Interviewer: The target is the head-to-tail stopper from Micromonospora.

Target sequence: MRYPDTVTVLRQTTADEYGNPGSGPHAPAGTWPGFLTGETVFAPPDADVQRGDRLVIGADTYDVEGDPARLRSPSRTVLTRVAVRLRRR

Starting minibinder: QEEEEAVVRLIRRMRRFVKRNAKSMLRGGSAGSSAEVDRELAELIDEAADILEANRNAKRVFRRLLREFEREFADDDAAERLVRFLLAALISW

A model of the two together, with the target as the first chain:
């Protein structure tokens, strides 16, 4: 399968520069192909997207809402579905 | 001929799936898709990928039928968006 968008994952760092846990900035955690449509991003089954991540697609940044879903057929995991919300700067 | 019939049957299943489920599938938040709907989409994609891998001529048939299908849903934004995903994911490679 081919996906037209490039999805850059930003993940909150566990500590800021002062060692405060859970307060670090989001930093790049990887890039996967994807398809943004509506308030949903579809991605390959192995795309490492997690709750709390942000996705950069084109000029826009999105918050990941809830846990990404891994869509399975009887034979394999086929797709990742991510609910997103456009983030106001 | 058998190849084309398999594609047509799969497209009919996709059409029914999209008509029933597109709004819940593409909406964010807790009112999203169920595990059963997610599994059905995965099965449709998996079967389509198997057909396309086995038969290069099937790609042209898929593209034609999915574009007709996309036009059918031009007034249903969620359905149209999901069909565009299927076209991009399955056909544009």
């Amino acid at each position: 399968m081919r996906y037209p968008d490039t999805v850059t994952v930003l993940r909150q760092t566990t500590a800021d520069e002062y060692g405060n846990p859970g307060s670090g900035p989001h930093a790049p955690a990887g890039t996967w192909p994807g398809f943004l449509t509506g308030e949903t991003v579809f991605a390959p089954p192995d795309a490492d997207v997690q709750r709390g991540d942000r996705l950069v697609i084109g000029a826009d940044t999105y918050d990941v809402e809830g846990d990404p879903a891994r869509l399975r057929s009887p034979s394999r995991t086929v797709l990742t579905r991510v609910a997103v919300r456009l983030r106001r700067r | 001929q058998e190849e084309e019939e398999a594609v047509v049957r799969l497209i009919r299943r996709m059409r029914r799936f999209v008509k029933r489920n597109a709004k819940s599938m593409l909406r964010g938040g807790s009112a999203g898709s169920s595990a059963e709907v997610d599994r059905e989409l995965a099965e449709l994609i998996d079967e389509a990928a198997d057909i396309l891998e086995a038969n290069r001529n099937a790609k042209r048939v898929f593209r034609r039928l999915l574009r007709e299908f996309e036009r059918e849903f031009a007034d249903d934004d969620a359905a149209e968006r999901l069909v565009r995903f299927l076209l991009a994911a399955l056909i544009s490679w």

Designer: All structures and binding outcomes here are computational predictions, not experimental measurements.

Interviewer: The first design makes F85L and L90Y in the binder's fourth helix. F85 packs against target M1, F35, F42 and L79, while L90 has no steady contact. What happens?

Designer: It ranks lower than the starting design, which remains our reference. L85 keeps target F35 and F42 but loses M1 and L79, and Y90 finds no lasting partner. Leucine probably covers too little of this hydrophobic patch.

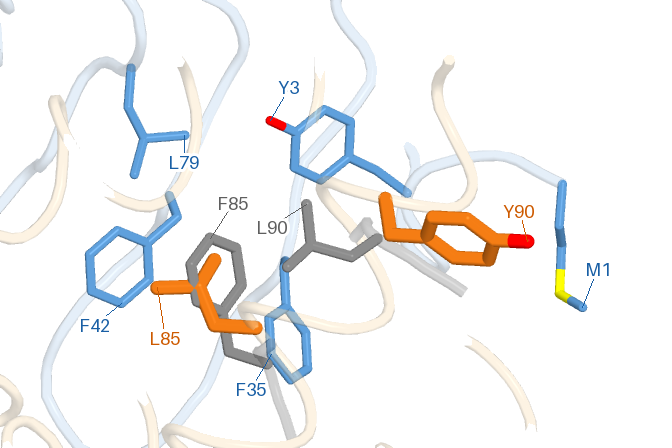
F85L and L90Y near target M1, F35, F42 and L79, with old side chains gray, new ones orange and target residues blue. In every panel, a dashed line is a polar contact in that particular model; the text follows the consensus of the predictions, so the two can differ.

Interviewer: What about L41T with A42R, in the second helix? Both original residues touch target L71, and A42 also meets R72, S73 and V78.

Designer: The pair is strongly disfavored by the calculation, and no reliable binding position emerges. Arginine may crowd the space alanine occupies, while threonine offers less nonpolar surface than leucine.

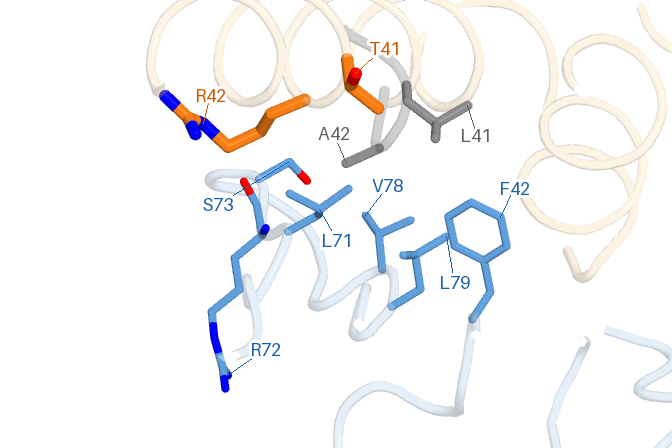
L41T and A42R beside target L71, R72, S73 and V78.

Interviewer: And R39M with F85G? Binder R39 only grazes target R72, while F85 lies on the hydrophobic patch.

Designer: That is expected to reduce affinity sharply, and the model cannot place the binder with confidence. I suspect glycine, which removes the whole ring and tends to destabilize helices, though R39M may contribute.

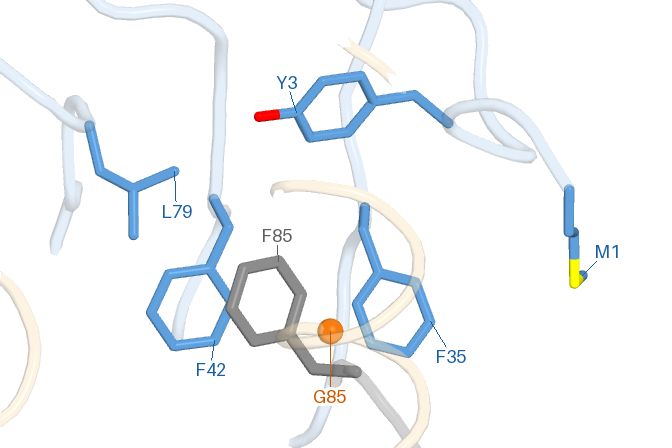
F85G near target M1, Y3, F35, F42 and L79.

Interviewer: Next are D46N and R81Q. Binder D46 hydrogen-bonds to target S73 and S75 and forms a salt bridge with R76. The binder's R81, in the fourth helix, rests against target G38.

Designer: The modelled interface deteriorates. N46 hydrogen-bonds to target S73 and R76 but loses S75 and the salt bridge, while Q81 bonds to target T37 and the G38 backbone. Those neutral bonds may not make up for the lost charge pair.

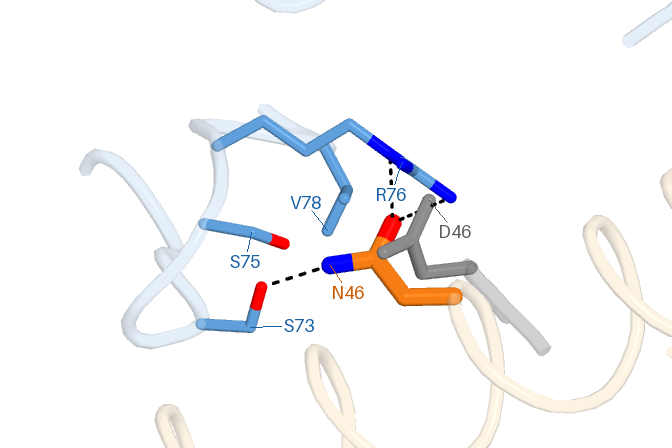
D46N beside target S73, S75 and R76.

Interviewer: How do D38F and L90E fare? Binder D38 touches target L71 and forms a salt bridge with the target's R81. L90 has no regular partner.

Designer: They rank far lower, with no trustworthy pose. Phenylalanine puts a bulky ring where a small polar group met an arginine, and glutamate could disturb the binder's own packing. Either might be responsible.

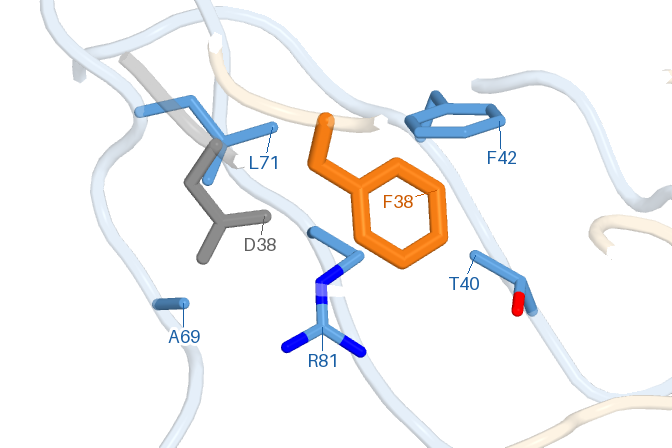
D38F near target A69, L71 and R81.

Interviewer: Suppose we make A42W and A88F. Binder A42 sits against target L71, R72, S73 and V78, and A88, in the fourth helix, against F35.

Designer: That is computed to be very unfavorable, and the complex becomes uncertain. Tryptophan plausibly cannot fit where a methyl group lies so close to the target, although A88F is not tested separately.

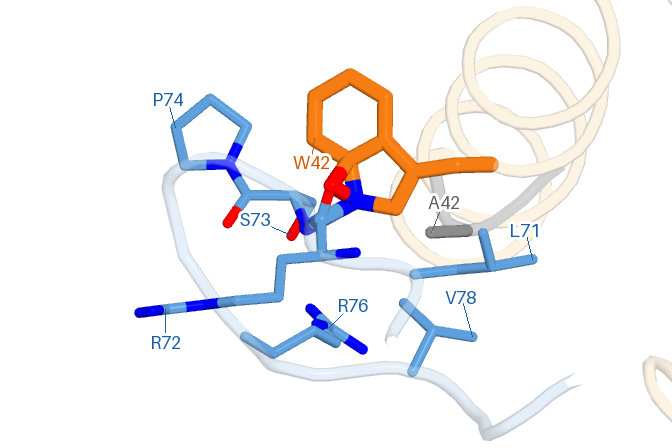
A42W among target L71, R72, S73 and V78.

Interviewer: And A42Q with A89Q? Binder A42 has those same neighbors, and A89 touches target M1.

Designer: This ranks far lower too, again without a dependable pose. Arginine, tryptophan and glutamine at 42 differ chemically but all exceed alanine in size, which suggests limited room. Each comes with a second mutation, so that remains an inference.

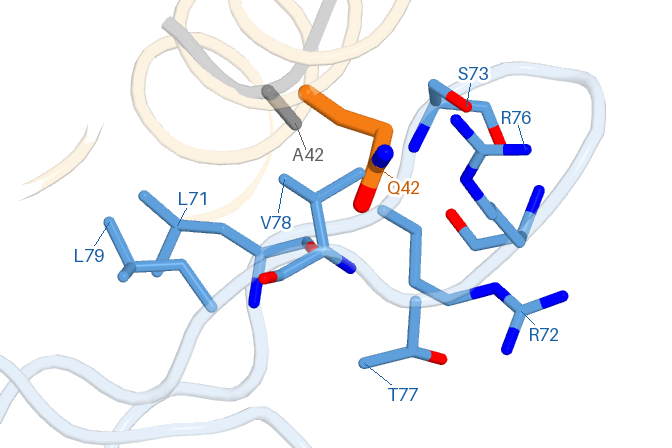
A42Q, laid onto the earlier design's pose, near target L71, R72, S73 and V78.

Interviewer: Now L26V and W93D. Binder L26, in the first helix, packs on target T37, T40 and F42 and has a backbone hydrogen bond with T40. The terminal W93 touches target M1.

Designer: The modelled interface improves, and this becomes the reference. V26 gives up the packing, keeps the T40 bond and adds a backbone-to-backbone bond with target E39. D93 has no steady contact. A shorter side chain at 26 may let the backbones approach, but the credit belongs to the pair.

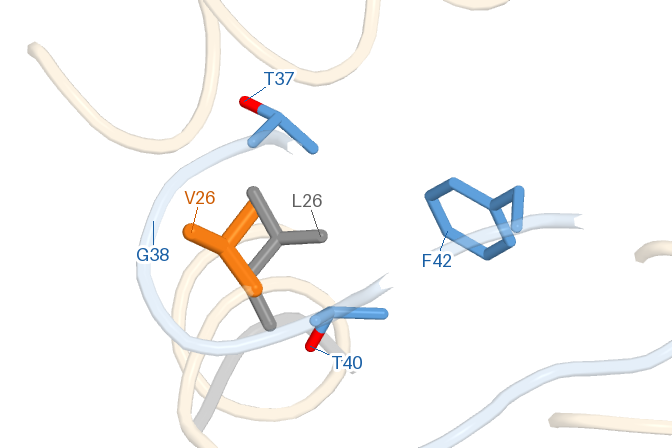
L26V beside target T37, G38, T40 and F42.

Interviewer: From there, what do V26T and R81L do? Binder V26 makes those backbone bonds, and binder R81 now just brushes target T37 and G38.

Designer: They are expected to reduce affinity greatly. T26 keeps both bonds and L81 packs on target T37, while binder A88 loses target F35. These modest changes don't explain so large a drop.

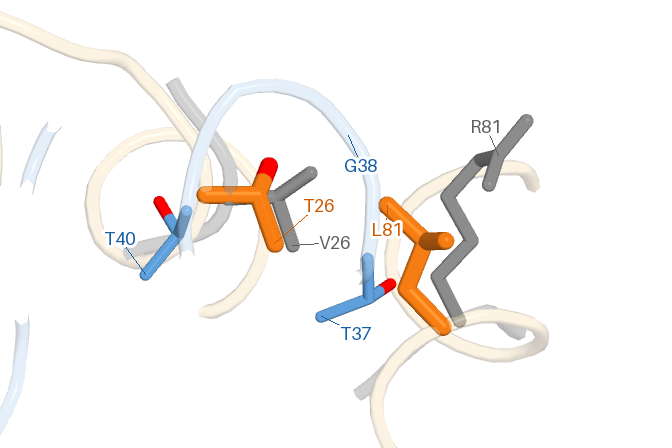
V26T and R81L near target T37, G38 and T40.

Interviewer: What if R81L comes with D46E instead? Binder D46 still engages target S73, S75 and R76.

Designer: The calculation strongly disfavors it. E46 preserves the hydrogen bonds and salt bridge, and L81 packs on target F42, but binder M25 and V26 lose their backbone bonds to the target's E39 and T40 stretch. Both R81L designs fall steeply, which casts suspicion on that leucine without isolating it.

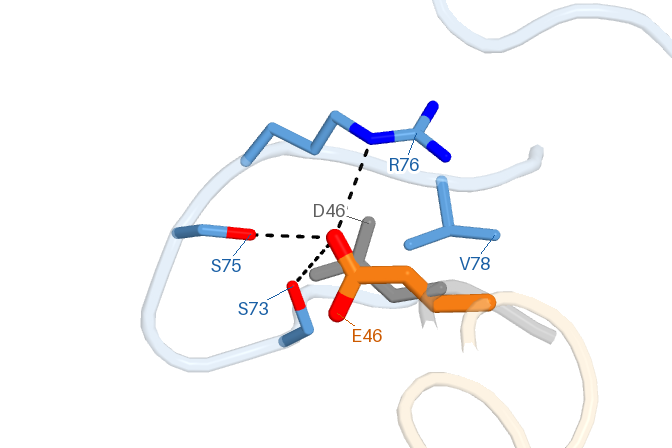
D46E beside target S73, S75 and R76.

Interviewer: Then there are L82F and F85V. Binder L82 packs on target F42, which F85 also touches along with M1, F35 and L79.

Designer: This design ranks lower. F82 stays on target F42, while V85 reaches only F35 and F42. As with leucine, the smaller residue at 85 leaves M1 and L79 untouched, and a nearby ring apparently does not compensate.

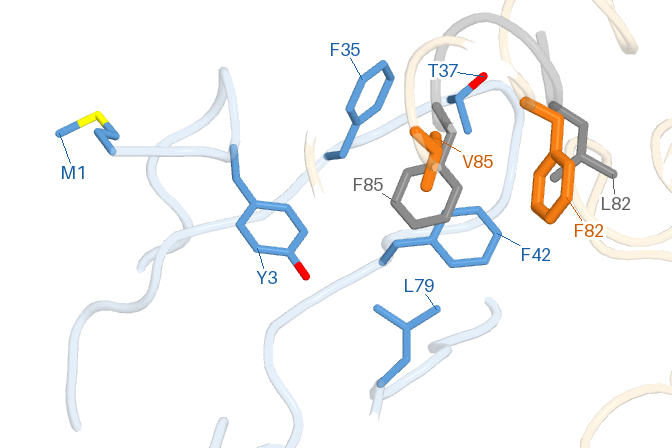
L82F and F85V near target M1, F35, F42 and L79.

Interviewer: How about L41F and A88R? Binder L41 touches target L71, and A88 touches target F35.

Designer: The pair is computed to be favorable and is carried forward. F41 reaches target L79 as well as L71, R88 keeps F35, and binder A89 gains a backbone bond with target R2. The ring may fill the nonpolar surface better, while arginine's long chain can lie against an aromatic face.

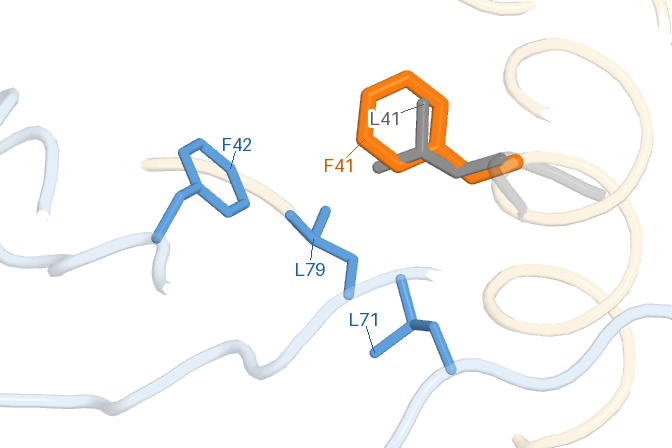
L41F among target F42, L71 and L79.

Interviewer: Next come D38N and A49E in the second helix. Binder D38 contacts target L71 and has its salt bridge with target R81, while A49 makes no lasting contact.

Designer: They are expected to enhance affinity, giving a new reference. N38 keeps L71 but loses the salt bridge. E49 pairs with target R76 and hydrogen-bonds to the M1 backbone, and binder S24 and M25 gain backbone bonds with target R81. The glutamate plausibly helps, and that arginine may be freed for its new partners.

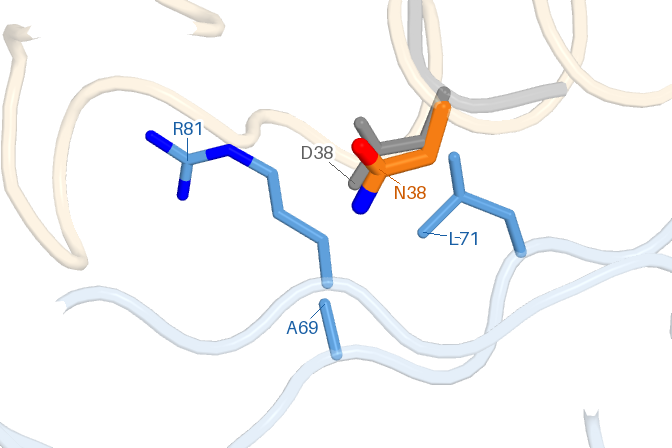
D38N near target A69, L71 and R81.

Interviewer: What of V26A with G29N? Binder V26 bonds through the backbone to target E39 and T40, and G29, in the following loop, does so to target R81.

Designer: The calculation disfavors them. A26 keeps its bonds, but N29 bonds to target E65 instead, and binder S33 loses its packing on target R81. Glycine's flexibility may help this loop settle around the arginine.

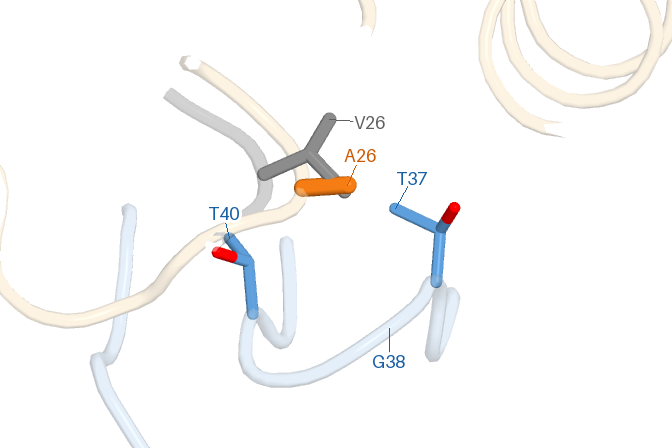
V26A beside target T37, G38 and T40.

Interviewer: And R27S with F85M? Binder R27 lightly touches target G38, E39 and T40. F85 now contacts target M1, Y3, F35, F42 and L79.

Designer: The modelled interface gets worse. S27 gains backbone bonds with target T40 and R81, but binder M25, G29 and S33 lose contacts with that arginine. M85 touches target F35, T37 and F42, giving up M1, Y3 and L79. A flexible chain seems a poor substitute for the broad ring.

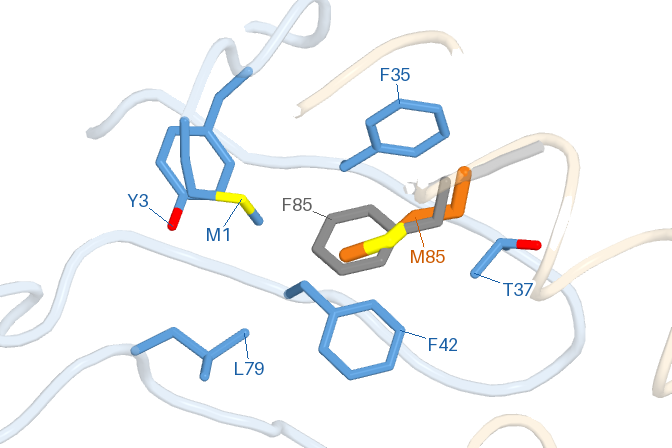
F85M near target M1, Y3, F35, T37, F42 and L79.

Interviewer: Consider I45A and D93V. Binder I45, in the second helix, packs on target M1, V78 and L79, while D93 hardly reaches target R2.

Designer: The result ranks lower, and the binder shifts position. A45 touches target S73 instead, V93 has no steady partner, and binder S24 and M25 lose their bonds with target R81. Isoleucine's bulk probably helps seat the helix.

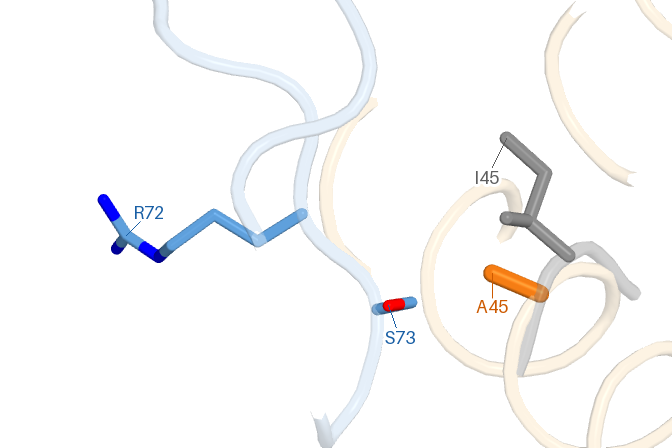
I45A near target R72 and S73, with the old binder laid onto the new pose.

Interviewer: What happens with F41I and R84M? Binder F41 now packs on target F42 and L71, and R84 skims target F35.

Designer: Predicted affinity falls steeply. I41 keeps only L71, M84 makes no stable contact, and binder G29 and S33 lose target R81. Isoleucine may lack the ring's reach, though R84M could share the cost.

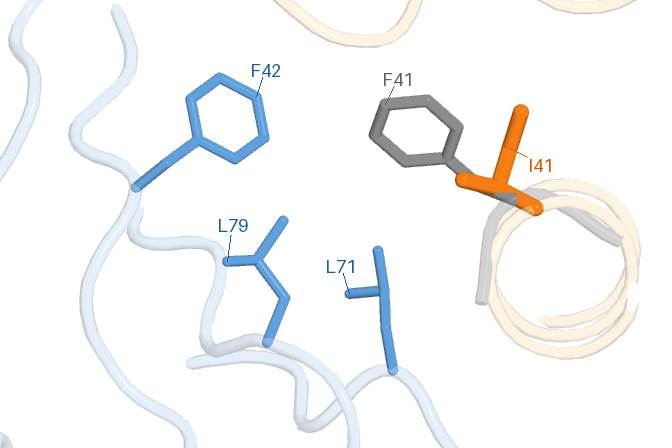
F41I beside target F42, L71 and L79.

Interviewer: And F41L with R81N? Binder F41 spans the same target residues, and binder R81 rests on target G38.

Designer: That is computed to be unfavorable. L41 also touches only L71, N81 makes a backbone bond with target T37, and binder G29 and S33 again lose target R81. This fits a preference for phenylalanine at 41, but every design replacing binder R81 also ranks lower, so the cause is ambiguous.

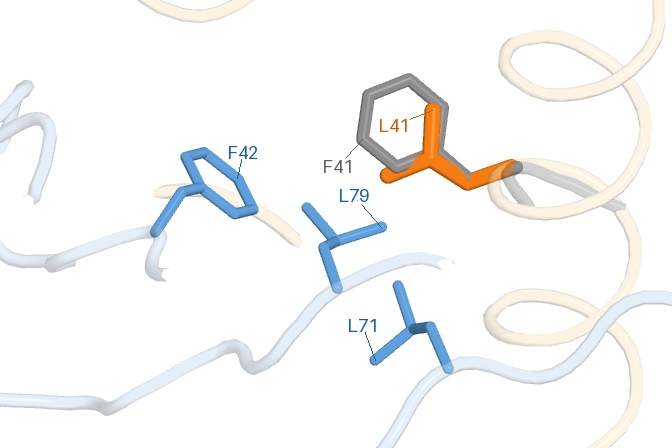
F41L beside target F42, L71 and L79.

Interviewer: How do E49Q and S92F compare? Binder E49 engages target R76 and the M1 backbone, while S92, near the chain's end, grazes target R2.

Designer: Predicted affinity is essentially unchanged, and the reference stays. Q49 hydrogen-bonds to target R76, losing the salt bridge and the M1 bond, and F92 still only grazes R2. A neutral polar partner may be enough at 49.

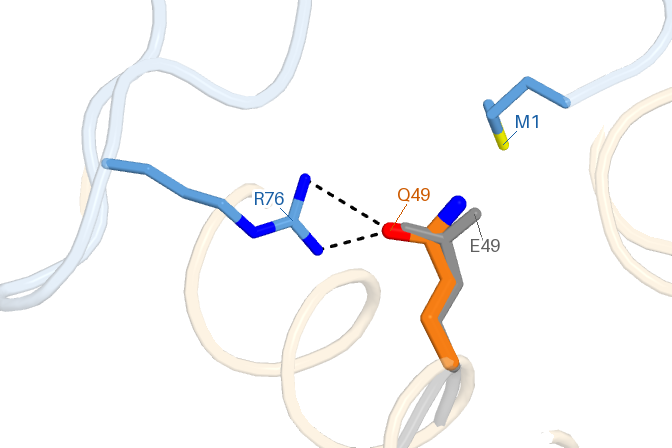
E49Q near target M1 and R76.

Interviewer: Which design is best overall?

Designer: The one carrying L26V, W93D, L41F, A88R, D38N and A49E. It ranks far higher than the start, and its interface is predicted with confidence.

Final sequence: QEEEEAVVRLIRRMRRFVKRNAKSMVRGGSAGSSAEVNREFAELIDEAEDILEANRNAKRVFRRLLREFEREFADDDAAERLVRFLLRALISD

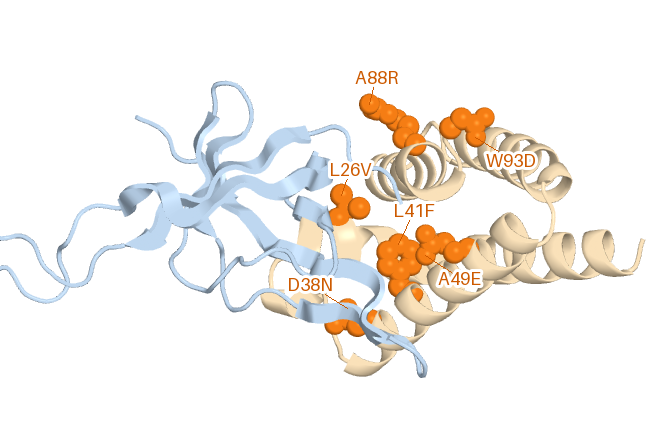
The final complex, with the target pale blue, the binder pale orange and side chains that differ from the start as orange spheres.

Interviewer: So what does this target want from a binder?

Designer: The predictions favor broad hydrophobic coverage of the target's strands and nearby M1. Binder F85 spans target M1, Y3, F35, F42 and L79, F41 covers F42 and L71, and I45 meets M1, V78 and L79. Position 42 appears to need a small residue such as alanine.

Around that core, they favor polar partners: aspartate at binder 46 for target S73, S75 and R76, and glutamate or glutamine at 49 for R76. Binder S24, M25, V26 and G29 supply backbone bonds with target E39, T40 and R81, with valine preferred at 26 and glycine at 29. N38 and R88 sit against target L71 and F35.

The calculations argue against shrinking 41, 45 or 85, enlarging 42, putting a ring at 38, or replacing binder R81, especially with leucine. Because the mutations come in pairs, each single-position preference is an inference.